Biochemist: The target is a bacterial DUF4440 domain-containing protein: MTPATIPQGFRDTNRIFEEEVVGKGDFAALARVYTNDATILPPGAGMITGLAPIQEFWKQAAVALGVKSLLLHSLSVEVLGDTAYEIGRAEIVTAGDPMNVKYVVVWKHDGASWKWHVDIWNAAS

The starting nanobody is: QVQLVESGGGLVQAGGSLRLSCAASGSTISGASMGWYRQAPGKQRELVAAIVLKGMTRYADSVKGRFTLSRDNAKNTVYLQMNSLKPEDTAVYYCNVYRKEEYWGQGTQVTVSS

Modelled complex:
């Protein structure tokens, strides 16, 4: 599968998550990744809405699972004005076995940047 | 401030079962993430099982289907039920709790004889 043309803002936002949030443990940087009213749908758990609860979720997950690094790979993107959806996968290095997940992210452009508005993921296999 | 006391380890034959307990004091665990790690001699500590917040759980591939993580908020305790134990499960098992800070127990020895 050949990746679709990816807006530059997607790469900028994904790098913040990979490098600042996960790589440096800077969970405040999630404000530049997610919209203020975003929703995440973690596997096996209830939906979480709002930036502050999402920041707490990722902080807790990083510690509890021993996350060391994470790489996002876009597989397809459909841009619809200031909204987009992305199908992708992620490779996650942890204190345990590596994790591979597949995801859908609904993006929104807020006038300044592209951010994650809805984020759902589960095990790749 | 938070103290963790593990119990339930011991010597068991292959195919047997053990239930590890980790009792927390000094703070409630109901809003915390928690898990179990293990370390065998000469190896690095590895994640065995974890619960993130309200129930996102993860198990190491080597223990899936055999181990079950659970918690009892009324007793402020997390459990690891270990079934179908194998000699390669032999390790010191550590309880881990994260609530504003990360806390570790002292460890409990599990030895599985063939």
């Amino acid at each position: 599968m050949t990746p679709a043309t990816i807006p530059q803002g997607f790469r900028d936002t994904n790098r913040i998550f990979e490098e600042e949030v996960v790589g440096k443990g800077d969970f405040a940087a999630l404000a530049r990744v997610y919209t203020n009213d975003a929703t995440i749908l973690p596997p096996g758990a209830g939906m979480i809405t709002g930036l502050a609860p999402i920041q707490e979720f990722w902080k807790q997950a990083a510690v509890a699972l021993g996350v060391k690094s994470l790489l996002l790979h876009s597989l397809s993107v459909e841009v619809l004005g200031d909204t987009a959806y992305e199908i992708g996968r992620a490779e996650i290095v942890t204190a345990g076995d590596p994790m591979n997940v597949k995801y859908v992210v609904v993006w929104k452009h807020d006038g300044a940047s592209w951010k994650w508005h809805v984020d759902i993921w589960n095990a790749a296999s | 401030q938070v103290q963790l006391v593990e119990s339930g380890g011991g010597l068991v034959q292959a195919g047997g079962s053990l239930r590890l307990s980790c009792a927390a004091s000094g703070s409630t665990i109901s809003g915390a993430s928690m898990g179990w790690y293990r370390q065998a001699p000469g190896k690095q500590r590895e994640l065995v099982a974890a619960i993130v917040l309200k129930g996102m759980t993860r198990y190491a591939d080597s223990v899936k289907g055999r181990f079950t993580l659970s918690r009892d908020n009324a007793k402020n305790t997390v459990y690891l039920q270990m079934n179908s134990l194998k000699p390669e499960d032999t390790a010191v098992y550590y309880c881990n709790v994260y609530r504003k800070e990360e806390y570790w127990g002292q460890g409990t020895q599990v030895t599985v004889s063939s």

Where do they meet?

Structural biologist: On a helical stretch of the target, from Glu56 to Leu65, and on loops carrying Pro43, Ile48 and Ala95 to Asp97. Numbering is sequential along each chain, and all mutations are in the nanobody. Every structure and binding effect here is a computational prediction, not a measurement.

Biochemist: What should we expect from leucine 53 to arginine with tyrosine 98 to phenylalanine?

Structural biologist: Probably diminished binding. Originally, Leu53 in CDR2 rests on the target's Phe57 and Gln60, and Tyr98 in CDR3 on its Lys59, Gln60 and Val63. This variant has no reliable placement, so its contacts cannot say which mutation is responsible.

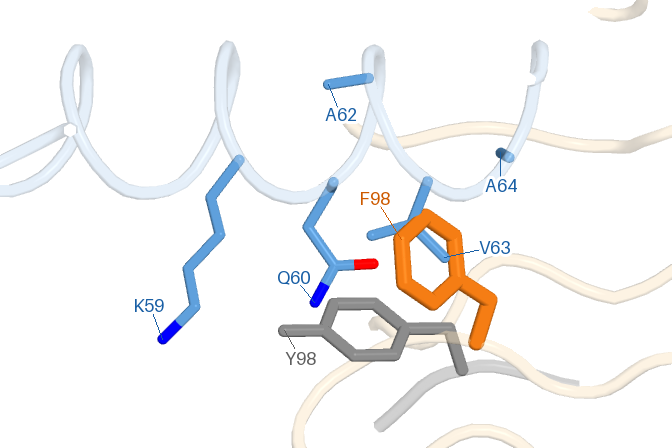
Tyrosine 98 to phenylalanine, overlaid on the earlier pose near the target's Gln60 and Val63, with the old side chain gray, the new orange and target residues blue. Dashes in these pictures mark polar contacts in a single prediction; the text follows the consensus of the predictions, so the two can differ.

Biochemist: Does tyrosine 98 to phenylalanine alone help or hurt?

Structural biologist: Neither, by prediction, so the starting design stays. The ring keeps the same three partners, suggesting the hydroxyl is dispensable and the previous setback involved Arg53.

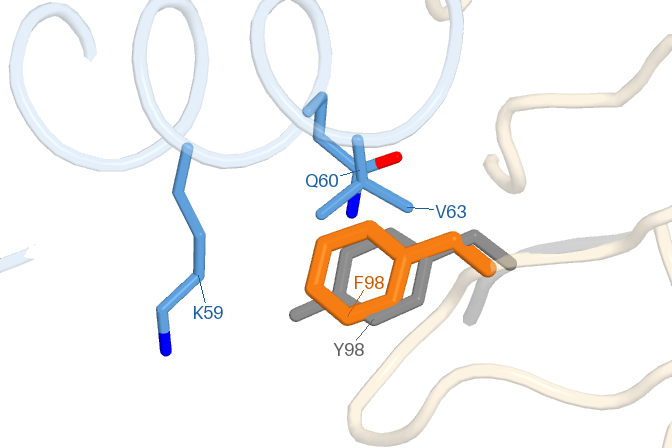
Tyrosine 98 to phenylalanine beside the target's Lys59, Gln60 and Val63.

Biochemist: Does methionine 56 to isoleucine sacrifice binding strength?

Structural biologist: Yes, it is predicted to. Met56 in CDR2 lies against the target's Pro43 and Phe57. A shorter, branched chain may fit there less well, though the variant's position is too uncertain to check.

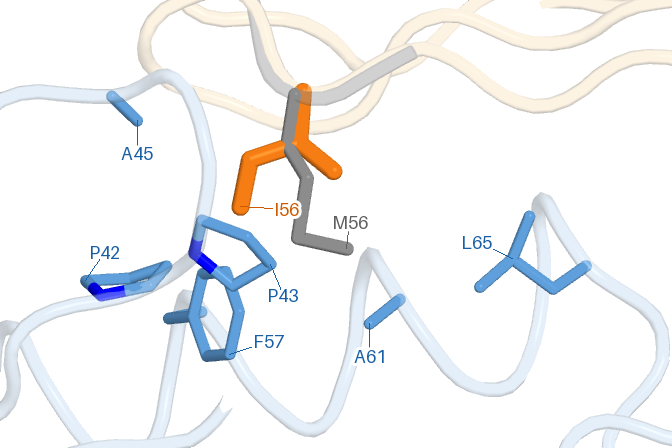
Methionine 56 to isoleucine near the target's Pro43 and Phe57.

Biochemist: Is leucine 53 to arginine with glycine 55 to tyrosine likely to strengthen binding?

Structural biologist: Yes, likely, and this becomes the current lead. Arg53 forms a salt bridge with the target's Glu56. Gly55 only grazed the target's Gly44, whereas Tyr55 covers its hydrophobic Ile48 and Phe57. Framework residues Tyr37 and Leu47 also gain contacts with the target's Ala95, although a few CDR2 contacts disappear. Neither mutation is isolated, but Arg53 evidently fares differently with different partners.

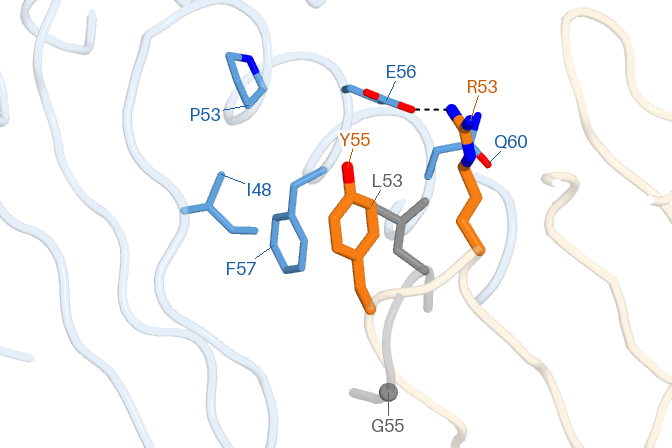
Leucine 53 to arginine and glycine 55 to tyrosine by the target's Ile48, Glu56 and Phe57.

Biochemist: Tighter or looser after arginine 53 to histidine?

Structural biologist: Neither, really, in the prediction, and the lead stands. Histidine still touches the target's Gln60 but loses the salt bridge, so that charge pair appears to add little.

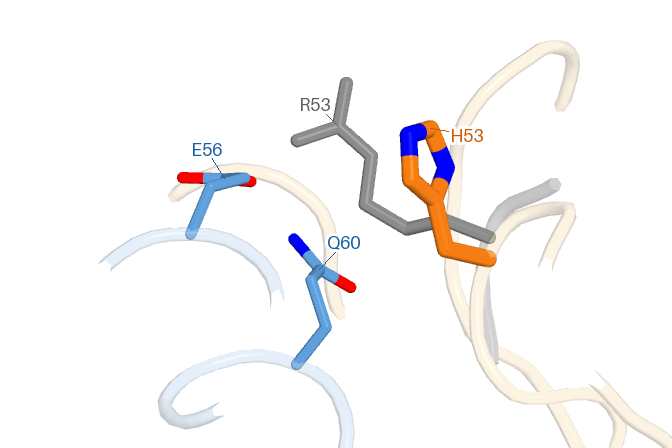
Arginine 53 to histidine near the target's Glu56 and Gln60.

Biochemist: How would you describe the impact of alanine 50 to arginine?

Structural biologist: Strongly negative, most likely. Ala50 in CDR2 just brushes the target's Ala64 and Leu65. No dependable complex emerges with arginine, perhaps because it is too bulky for that nonpolar spot.

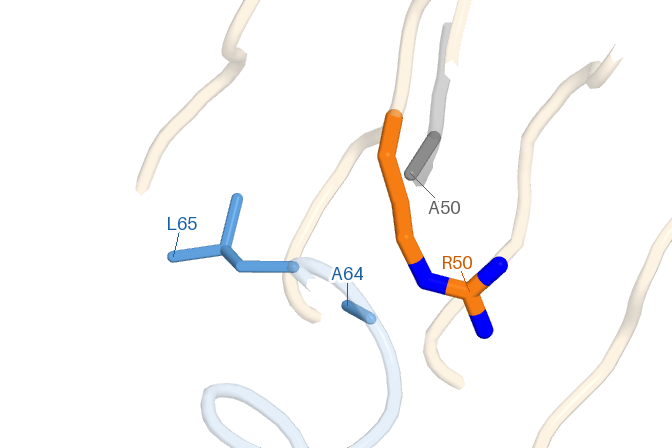
Alanine 50 to arginine beside the target's Ala64 and Leu65.

Biochemist: What is expected of tyrosine 98 to phenylalanine with glutamate 102 to glutamine?

Structural biologist: Probably improved binding, and both are carried forward. These CDR3 residues keep their partners, with Gln102 still against the target's Val63, so contacts do not explain the gain. Phe98 was neutral earlier, which hints that removing a charge beside valine helps, but Gln102 is untested alone.

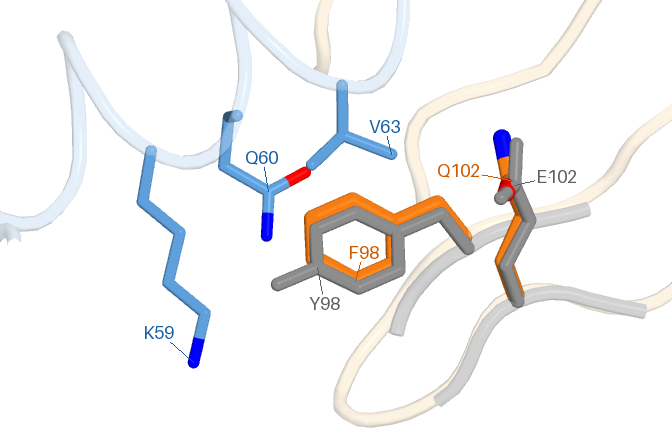
Tyrosine 98 to phenylalanine and glutamate 102 to glutamine by the target's Lys59, Gln60 and Val63.

Biochemist: Does alanine 50 to isoleucine with arginine 53 to histidine help or hurt?

Structural biologist: It is predicted to hurt. Ile50 presses on the target's Ala64, His53 gives up the salt bridge, and Leu47 loses its packing against the target's Ala95. Since His53 was tolerated in the previous lead, crowding at 50 is the likelier cause.

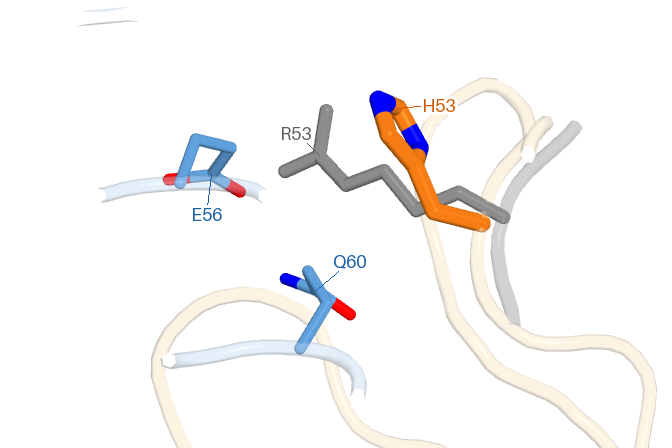
Arginine 53 to histidine near the target's Glu56 and Gln60.

Biochemist: Does phenylalanine 98 to isoleucine with arginine 99 to proline sacrifice strength?

Structural biologist: Yes, a great deal in the model, leaving no credible pose. Position 98 loses its flat ring, and proline could disrupt the backbone hydrogen bond from Arg99 to the target's Gln60. Either might be responsible.

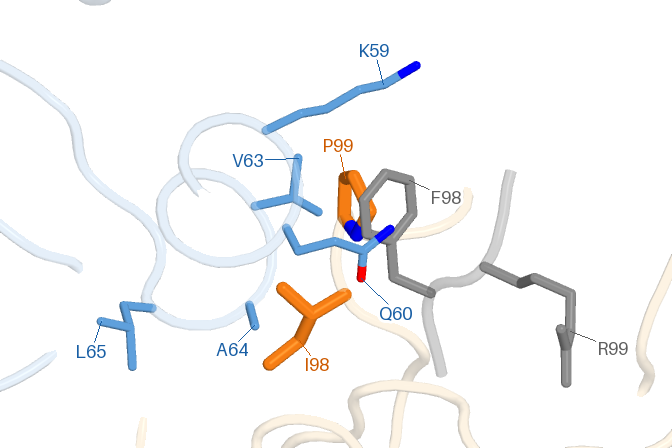
Phenylalanine 98 to isoleucine and arginine 99 to proline, overlaid on the earlier pose near the target's Gln60 and Val63.

Biochemist: Is serine 33 to aspartate with phenylalanine 98 to valine likely to strengthen binding?

Structural biologist: No, it probably weakens it greatly. Ser33 in CDR1 hydrogen-bonds to the target's Gln60, which Phe98 also touches. Adding charge and shrinking the ring may disturb both contacts, but the new arrangement is unresolved.

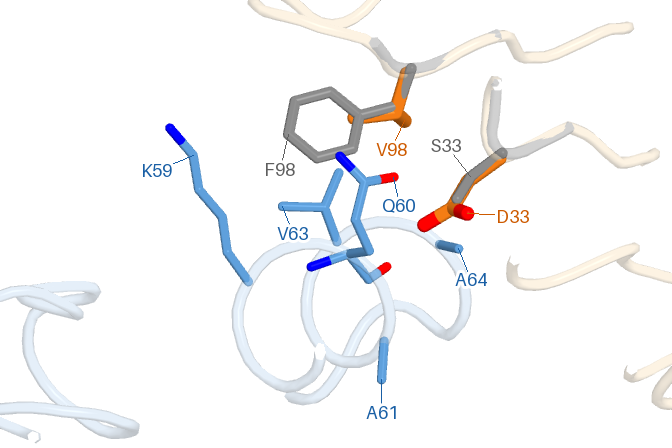
Serine 33 to aspartate and phenylalanine 98 to valine, overlaid on the earlier pose around the target's Gln60.

Biochemist: Tighter or looser after phenylalanine 98 to tryptophan?

Structural biologist: Much looser, by prediction, with no convincing placement. Aromatic character alone seems insufficient: the double ring may be too broad for the patch at the target's Lys59, Gln60 and Val63.

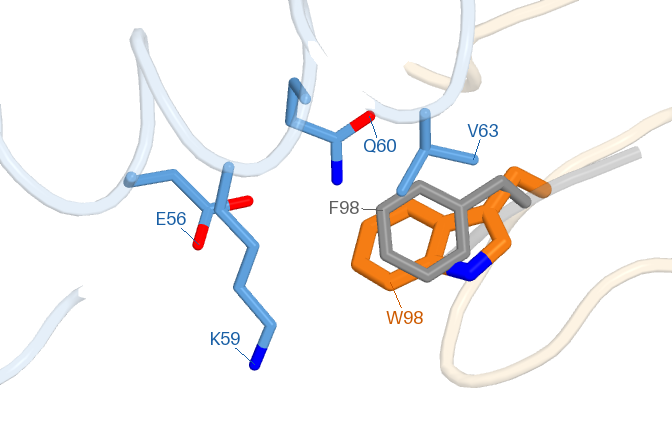
Phenylalanine 98 to tryptophan beside the target's Lys59, Gln60 and Val63.

Biochemist: What is the impact of alanine 50 to leucine with phenylalanine 98 to alanine?

Structural biologist: Very negative, most likely. This adds bulk near the target's Ala64 and strips the ring from its Val63. Without a trustworthy structure, the two effects cannot be separated.

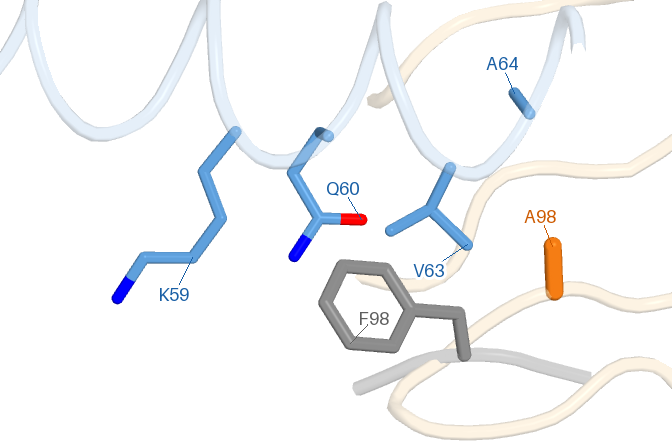
Phenylalanine 98 to alanine near the target's Gln60 and Val63.

Biochemist: What should we expect from serine 33 to histidine?

Structural biologist: Probably much diminished binding, and no settled pose. Histidine can form hydrogen bonds, but its ring may not fit where the small serine meets the target's Gln60.

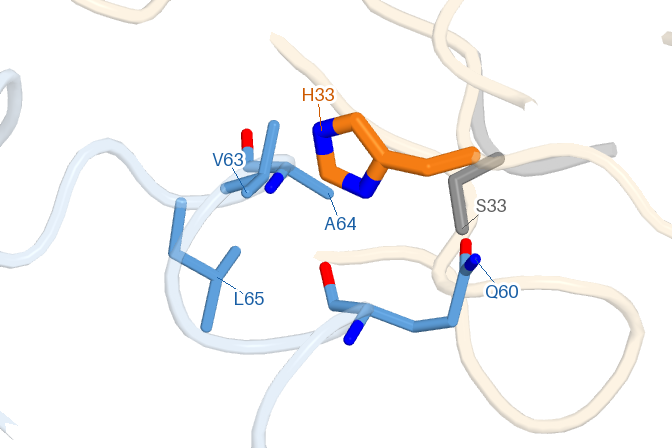
Serine 33 to histidine, overlaid on the earlier pose near the target's Gln60 and Ala64.

Biochemist: Does tyrosine 55 to leucine with phenylalanine 98 to leucine help or hurt?

Structural biologist: It hurts badly in the prediction, and the docking becomes uncertain. Leucine is hydrophobic, but may not replace a flat ring on the target's Ile48 and Phe57, on its Val63, or at either site.

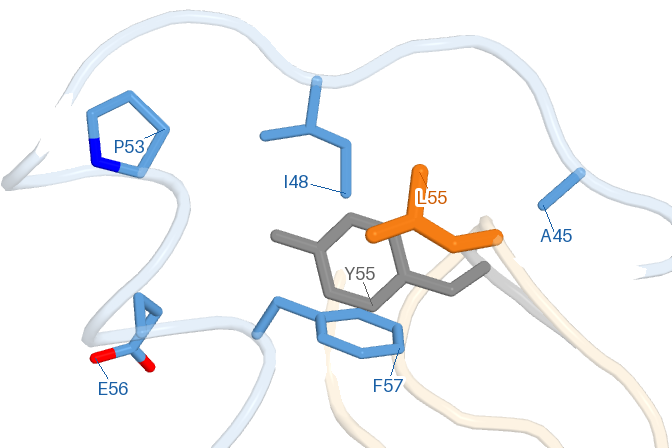
Tyrosine 55 to leucine near the target's Ile48 and Phe57.

Biochemist: Does serine 33 to glycine with arginine 53 to tyrosine sacrifice strength?

Structural biologist: Yes, the expected loss is large, with no firm placement. Glycine removes the hydroxyl that bonds to the target's Gln60, and tyrosine cannot form the salt bridge to its Glu56. That bridge seemed dispensable earlier, so the missing serine or the added ring is more suspect.

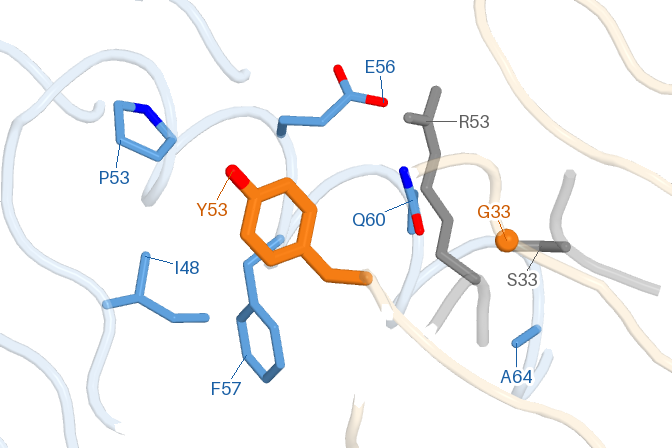
Serine 33 to glycine and arginine 53 to tyrosine by the target's Glu56 and Gln60.

Biochemist: Is arginine 58 to tyrosine likely to strengthen binding?

Structural biologist: Yes, likely, and it becomes the current lead. Arg58 in CDR2 lay against the target's Leu65 and Met99. Tyr58 keeps Leu65, exchanges Met99 for Gly96 and hydrogen-bonds to the backbone of the target's Asp97. A ring with a polar tip plausibly suits this junction of helix and loop.

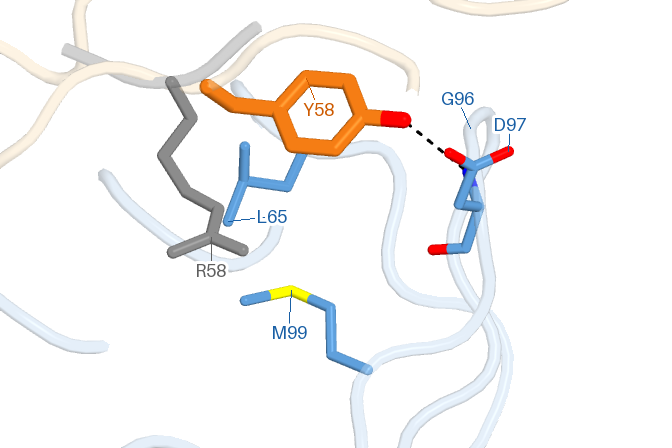
Arginine 58 to tyrosine among the target's Leu65, Gly96, Asp97 and Met99.

Biochemist: Tighter or looser after serine 33 to leucine with valine 52 to threonine?

Structural biologist: Far looser, the model suggests, without a usable pose. Leucine cannot make serine's hydrogen bond, and threonine adds polarity where Val52 in CDR2 nestles against the target's Gln60, Ala61, Ala64 and Leu65. Both could contribute.

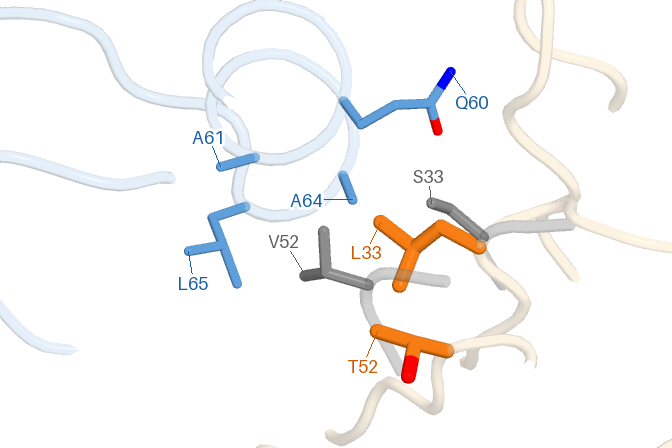
Serine 33 to leucine and valine 52 to threonine, overlaid on the earlier pose near the target's Gln60, Ala61 and Leu65.

Biochemist: How would you describe arginine 53 to lysine with tyrosine 58 to asparagine?

Structural biologist: Strongly negative, most likely. Lys53 preserves the salt bridge, while Asn58 keeps the target's Leu65 but loses Gly96 and the bond to Asp97. That points toward position 58, without isolating it.

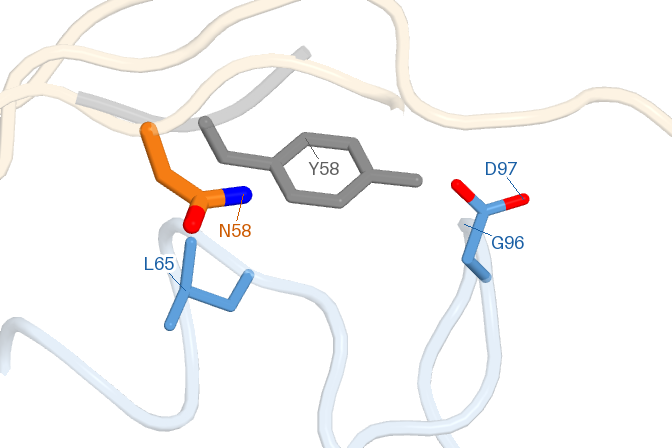
Tyrosine 58 to asparagine near the target's Leu65, Gly96 and Asp97.

Biochemist: Which design is best overall?

Structural biologist: The one carrying Arg53, Tyr55, Tyr58, Phe98 and Gln102, predicted to bind far better than the start, with a confidently modelled interface: QVQLVESGGGLVQAGGSLRLSCAASGSTISGASMGWYRQAPGKQRELVAAIVRKYMTYYADSVKGRFTLSRDNAKNTVYLQMNSLKPEDTAVYYCNVFRKEQYWGQGTQVTVSS

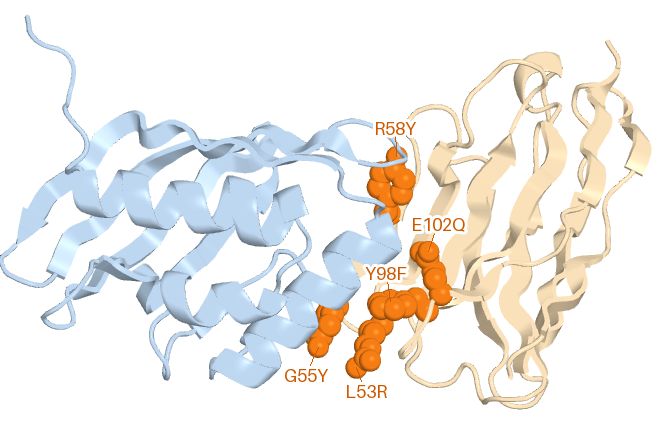
The final complex, with the target pale blue, the nanobody pale orange and the changed side chains as orange spheres.

Biochemist: What does this target want from a binder?

Structural biologist: The predictions favor a close fit around the target's Gln60, using the binder's small, hydrogen-bonding Ser33, nonpolar Val52 and Arg99 backbone. They favor single aromatic rings: Tyr55 on the target's Ile48 and Phe57, Tyr58 reaching from its Leu65 to Asp97, and phenylalanine or tyrosine at 98 on its Val63, with neutral Gln102 alongside. Framework Tyr37 and Leu47 hold the target's Ala95, and position 53 accepts arginine or histidine. The predictions disfavor enlarging Ala50, replacing Ser33, isoleucine at 56, and tryptophan or aliphatic residues at 98, although several of those warnings rest on paired mutations.